Researcher: The target is a lipocalin-like domain-containing protein from Flavobacteriaceae.

Target sequence: MKKSILLMKSLMVFSLLFVSCNDDDSDGVTCTDSLTGELTDVEMNFSGTWVLTAVVAEDEIDLTDDGEDNASTDLFVQYDDCEKDIVYGFEDDRAYSFVAGGTSDCDNEQTTIGTWKLNETYGLTVVSSCFSQTSQLEVNDDFTEFTSEGNINYIDVNGETITSKTTFTYTKTAM

Starting minibinder: QPKRYRVYVIFILDRFRDNPELMKLLRENDLVLTPEQFDEFMDLLEKDPRYKPPRAFPLYFVIEEQ

In silico complex, binder last:
């Protein structure tokens, strides 16, 4: 048996794997690594399952084509069950999940997975599909509710585009 | 100071990952677009038959001043 031959073969395999990581199309664009490490105390409090429970826009918007003039800032009740069926998971091993349409028997259930971290000022970072996205959250003192805020381009029932700053409220499940 | 649009695309990435023009625009700019690039981003989304307003939720953006 020739140990030196096996060692050379192992070395060549590792070299080929290293070469396959060369990406000439990645000038300034790299794939972000998964997040690792032990959870902080804030992250342990935040970990769990969170369900979308409110969507409030700054402007009154009518998204329902029901023949009534019922524009409202409360958009949650105007979305169908599948669109508002949003569940975030933040696990103790830093596993992140986003599931749309998973609890309401929907045709187009969608799942996104990745890793997460939460800093001391409630900046939530998610790494998924080679992207890192950081959003500023507001989290209540007992970690039962958080909100995020952003602009959305709505198209109302008349076909008009309305850009409105919208607040999303998520509630921690009793799990 | 020129505006920048930070797009939040977690939901969009899964649905549109096989749209090369969209993914290239997002990757090259690390999700932070000029107003002109944001218009291009919206045009690319609206061309894709899988994009169905008002089902754009939860696609949102934050306007950042530079």
């Amino acid at each position: 048996m020739k140990k030196s031959i096996l060692l050379m073969k192992s070395l060549m395999v590792f070299s080929l794997l290293f070469v396959s990581c060369n990406d000439d199309d990645s000038d300034g664009v790299t794939c972000t690594d998964s997040l690792t490490g032990e959870l902080t105390d804030v992250e342990m409090n935040f970990s769990g399952t969170w369900v979308l429970t409110a969507v409030v826009a700054e402007d009154e918007i009518d998204l329902t084509d029901d023949g009534e003039d019922n524009a409202s800032t409360d958009l949650f009740v105007q979305y169908d069950d599948c669109e508002k069926d949003i569940v975030y998971g933040f696990e103790d091993d830093r596993a992140y999940s986003f599931v749309a349409g998973g609890t309401s028997d929907c045709d187009n259930e969608q799942t996104t997975i990745g890793t997460w971290k939460l800093n001391e000022t409630y900046g939530l970072t998610v790494v998924s599909s080679c992207f890192s996205q950081t959003s500023q959250l507001e989290v209540n003192d007992d970690f039962t509710e958080f909100t995020s805020e952003g602009n959305i381009n709505y198209i109302d029932v008349n076909g008009e585009t309305i850009t409105s700053k919208t607040t999303f409220t998520y509630t921690k499940t009793a799990m | 100071q020129p505006k920048r649009y930070r797009v939040y695309v977690i939901f969009i990435l899964d649905r549109f990952r096989d749209n090369p023009e969209l993914m290239k625009l997002l990757r090259e700019n690390d999700l932070v677009l000029t107003p002109e690039q944001f218009d291009e981003f919206m045009d690319l989304l609206e061309k894709d038959p899988r994009y169905k307003p008002p089902r754009a939720f939860p696609l949102y953006f934050v306007i950042e001043e530079q």

Modeller: All structures and binding outcomes here come from computational prediction, not measurement.

Researcher: What do I10P, in the binder's first helix, and F61Q, in its second strand, do?

Modeller: Computed binding goes down. Pro10 meets target Phe98 as isoleucine did, but Gln61 gives up phenylalanine's backbone pairing with target Asn151 and bonds to the Glu149 backbone as the pose shifts. The starting design remains the parent.

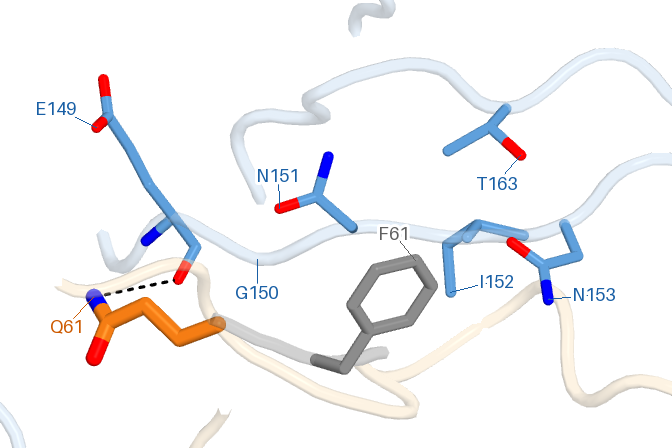
F61Q near target Glu149 and Asn151, with the old side chain gray, the new one orange and target residues blue. The close-ups each come from a single predicted structure, whose polar contacts are dashed; the description keeps to bonds found in a majority of the models.

Researcher: And the loop edits L31K and P54V?

Modeller: Predicted binding is far weaker. Leu31 lay against target Phe131 and Gln133, where a charge may fit poorly, while Pro54 only grazed the target. This mutant cannot be placed reliably, so its new contacts are unknown.

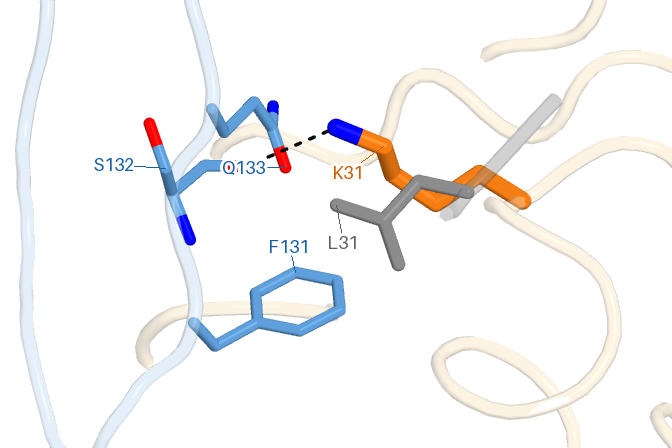
L31K beside target Phe131, Ser132 and Gln133.

Researcher: What about V9N in the first helix, with R55H in a loop?

Modeller: They lower computed binding. Asn9 loses valine's backbone hydrogen bond to target Gln133, and the pose shifts. Histidine, shorter than arginine and mostly neutral, drops the salt bridges to target Asp80 and Glu83. Either loss could matter.

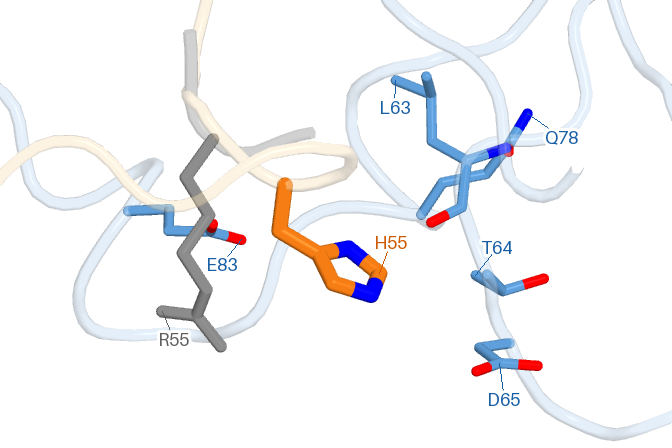
R55H near target Gln78 and Glu83, with the old binder overlaid on the new pose.

Researcher: How do F11Y and L26M, in the first and second helices, fare?

Modeller: Predicted binding is weaker. Tyr11 keeps target Phe98 and adds Gln110, but flexible Met26 only brushes target Phe131, where leucine sat firmly. The binder also shifts, undoing Phe61's pairing with target Asn151.

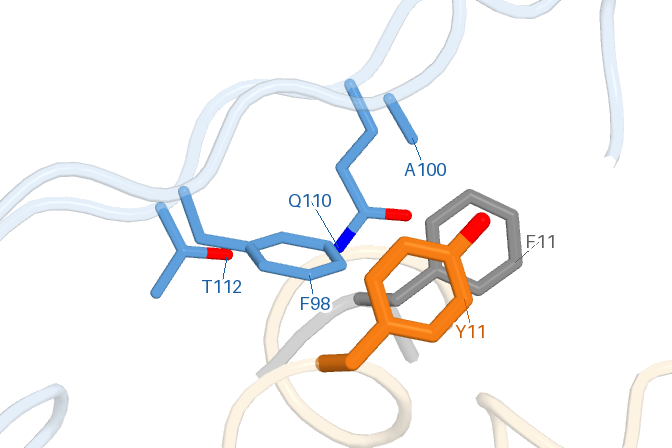
F11Y among target Phe98, Ala100 and Gln110.

Researcher: Suppose I10P comes with the loop edit P54R.

Modeller: Computed binding goes up, and this mutant becomes the parent. Pro10 stays on target Phe98, while the longer Arg54 rests against target Ile155, which proline hardly reached. In the shifted pose, binder Tyr8 hydrogen-bonds to target Tyr88, and binder Val62 replaces Phe61 in pairing with target Asn151. I10P also appeared in a losing mutant, so the accompanying edit seems to matter.

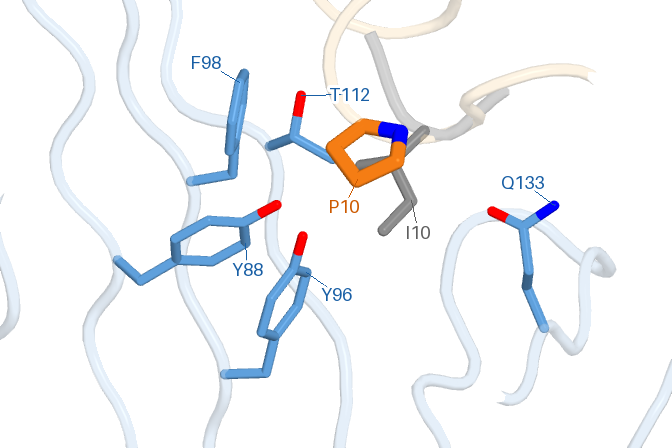
I10P near target Tyr88, Tyr96 and Phe98.

Researcher: What follows from Y8A, just before the first helix, and V62E in the second strand?

Modeller: A large fall in computed binding. Alanine lacks the hydroxyl that bonded to target Tyr88. Glu62, less suited to a strand than valine, loses the pairing with target Asn151. The pose moves, and either edit could be responsible.

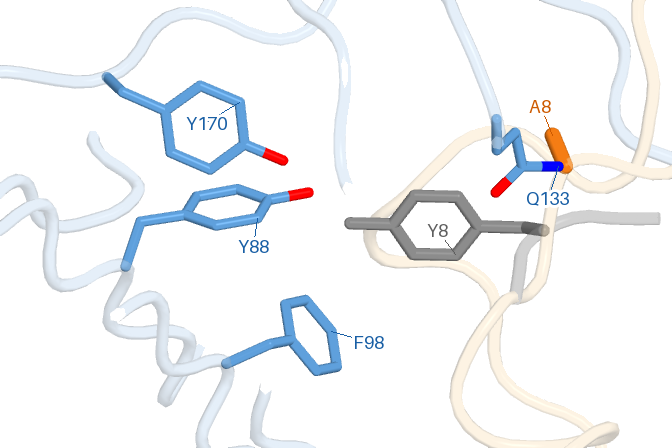
Y8A near target Tyr88, Phe98 and Gln133.

Researcher: And V9L with D14A, both in the first helix?

Modeller: Predicted binding is stronger, so both carry forward. Leu9 keeps valine's contacts with target Phe131 and Gln133. Ala14 gives up aspartate's hydrogen bond to target Asn108 but nestles against Phe98, Gln110 and Thr111, its backbone bonding to Thr112. A small, uncharged residue may let the helix settle closer, though its share cannot be separated from leucine's.

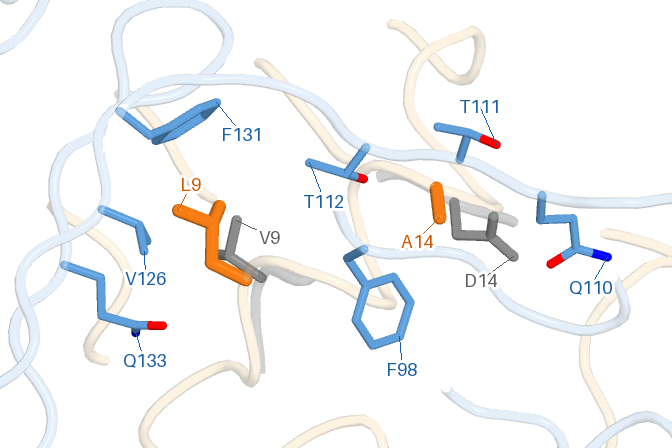
D14A and V9L with target Phe98, Gln110, Thr112, Phe131 and Gln133.

Researcher: What happens with Y8R and P10I, around that helix's start?

Modeller: Computed binding drops sharply. Arg8 bonds to target Ser148, abandoning tyrosine's contacts with Tyr88 and Phe98. Ile10 still touches those rings but lacks proline's backbone bond to target Thr112. Binder Leu13 also leaves target Phe131, suggesting that the helix is unseated.

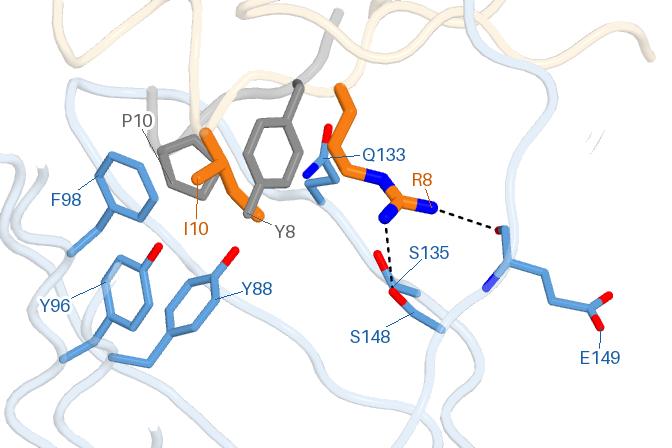
P10I and Y8R near target Tyr88, Phe98 and Ser148.

Researcher: How about R55Q and F57V, in the loop before the second strand?

Modeller: This mutant has weaker predicted binding. Gln55 keeps the backbone bond to target Asp80 but loses arginine's salt bridge there and its contacts with Leu63 and Thr64. Val57 retains target Ile86 and Phe168 while trading Leu52 for Tyr79, and may fill this hydrophobic patch less well than phenylalanine.

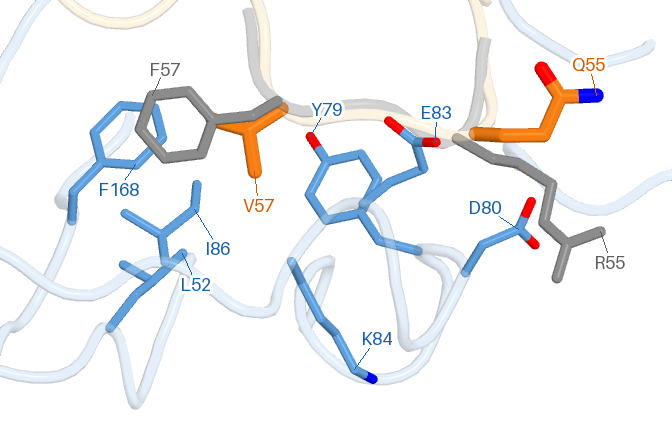
R55Q and F57V with target Leu52, Asp80, Ile86 and Phe168.

Researcher: What of R6E in the first strand and A56G in that same loop?

Modeller: Computed binding rises, making this the parent. Glu6 hydrogen-bonds to target Gln133, replacing arginine's bonds to Thr134 and Ser135. Gly56 largely releases target Glu83, which binder Phe57 now touches, while binder Pro58 gains target Tyr79. Glycine's flexibility may help its neighbours settle, but either edit could supply the gain.

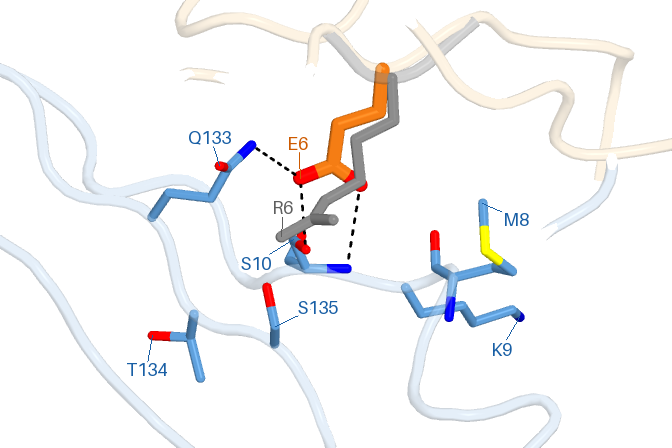
R6E beside target Gln133, Thr134 and Ser135.

Researcher: And the adjacent loop edits R54V and R55Y?

Modeller: Predicted binding weakens. Arg54 stretched across target Leu63, Ile155, Asp156 and Val157, whereas valine meets only Glu83. Tyr55 keeps target Leu63 but loses the Asp80 salt bridge. Long, positive side chains seem to suit this mix of acidic and hydrophobic surface.

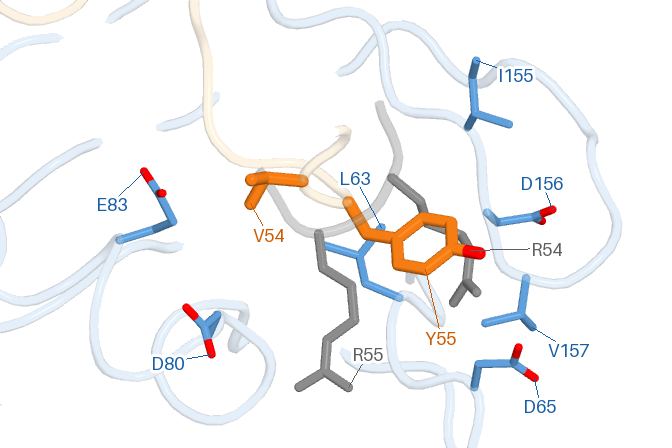
R55Y and R54V near target Leu63, Asp80, Glu83 and Ile155.

Researcher: What do L31R and V32R do, in the loop after the second helix?

Modeller: They send computed binding far down. Arg31 keeps leucine's contact with target Phe131, loses Gln133 and bonds to the Ser132 backbone. Binder position 32 has no lasting contact before or after. These modest changes do not explain so large a fall.

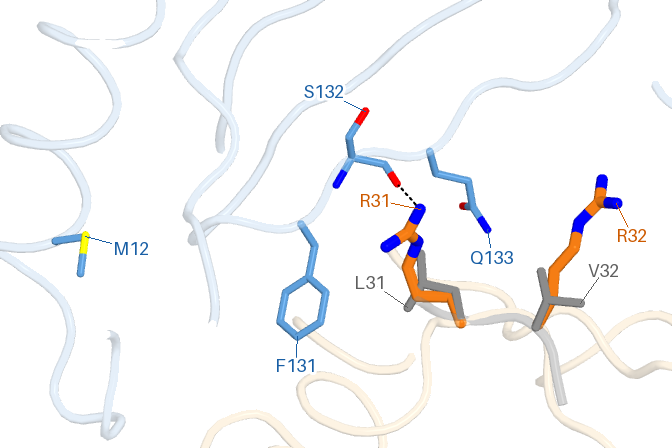
L31R and V32R with target Phe131, Ser132 and Gln133.

Researcher: And P10L in the first helix, together with L31K?

Modeller: Predicted binding is much weaker. Leu10 adds target Tyr96 but loses the backbone bond to Thr112, and Lys31 leaves target Phe131 for the Ser132 backbone. The shifted pose also breaks binder Tyr8's bond to target Tyr88. The extra hydrophobic contact apparently cannot compensate.

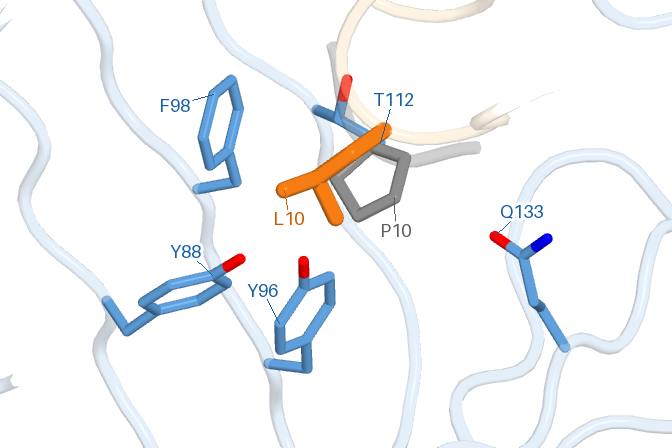
P10L among target Tyr88, Tyr96, Phe98 and Thr112.

Researcher: How does the first helix take L13F and R15K?

Modeller: Computed binding goes down steeply. Phe13 touches the same target residues as leucine: Thr112, Ser128, Ser129 and Phe131. Lys15 stays positive yet loses arginine's salt bridge to target Glu83 and hydrogen bond to Gln110. Arginine's reach may matter, or the bulkier ring may disturb the helix, since binder Pro10 and Ala14 also lose contacts.

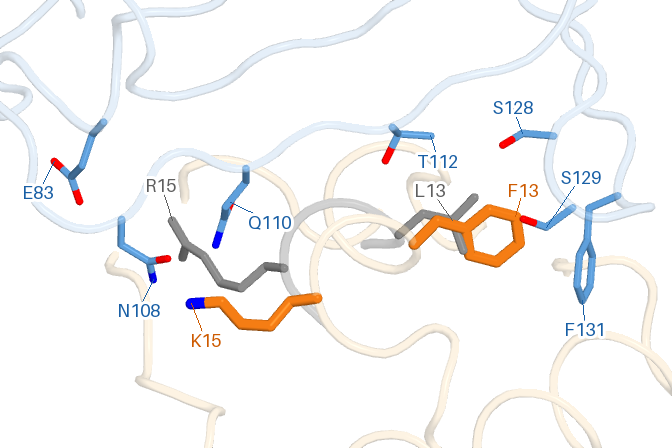
L13F and R15K with target Glu83, Gln110, Thr112 and Phe131.

Researcher: What about D30Y and R55M, in separate loops?

Modeller: Predicted binding is weaker than the parent's. Asp30 had no stable contact, and Tyr30 merely skims target Val19. Met55 holds target Leu63 but loses Thr64, Gln78 and Asp80 as the pose shifts, suggesting that length alone cannot replace arginine's charge and hydrogen bonding.

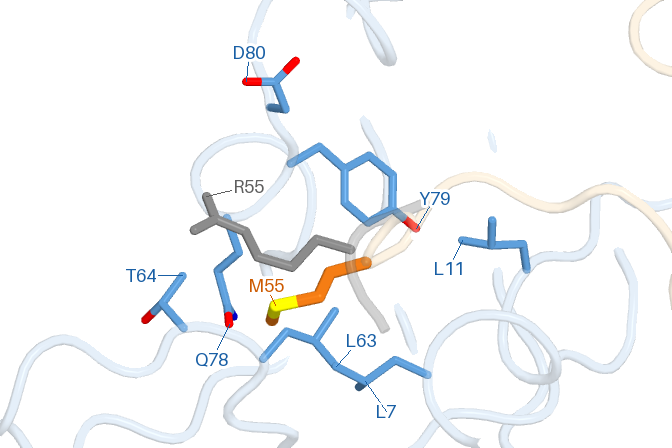
R55M near target Leu63, Thr64, Gln78 and Asp80.

Researcher: Which design is best overall?

Modeller: The one carrying R6E, V9L, I10P, D14A, P54R and A56G. Its predicted binding is far stronger than the starting design's, and its interface is modelled with confidence.

Final sequence: QPKRYEVYLPFILARFRDNPELMKLLRENDLVLTPEQFDEFMDLLEKDPRYKPRRGFPLYFVIEEQ

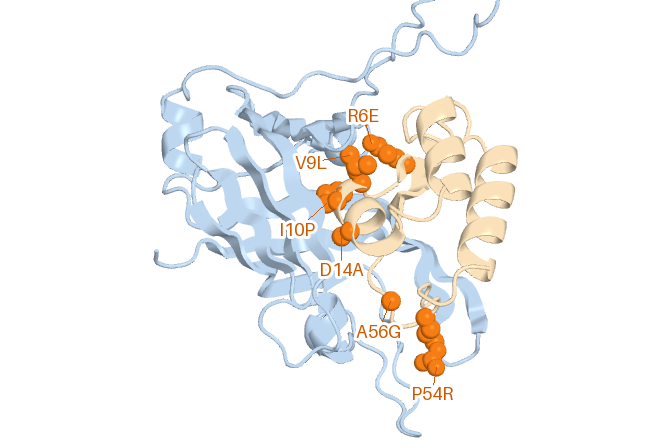
The final complex, with the target pale blue, the binder pale orange and side chains that differ from the start as orange spheres.

Researcher: What does this target want from a binder?

Modeller: The predictions favor a snug, mostly hydrophobic helix. Binder Tyr8, Pro10, Phe11 and a small Ala14 gather around target Phe98, with the tyrosine bonding to target Tyr88. Binder leucines 9, 13, 26 and 31 surround target Phe131.

They also favor long, positive side chains near the target's acids: binder Arg15 at Glu83, Arg55 at Asp80 and Arg54 along Ile155 to Val157. Binder Phe57 supplies an aromatic ring for target Leu52, Ile86 and Phe168, and binder Val62 pairs its backbone with target Asn151.

Because the edits come in pairs, individual preferences are inferences. With that caveat, the predictions argue against a positive charge at binder position 31, replacing Tyr8 or Arg55, exchanging Pro10 for a larger aliphatic residue, or combining a bulkier residue 13 with lysine at 15.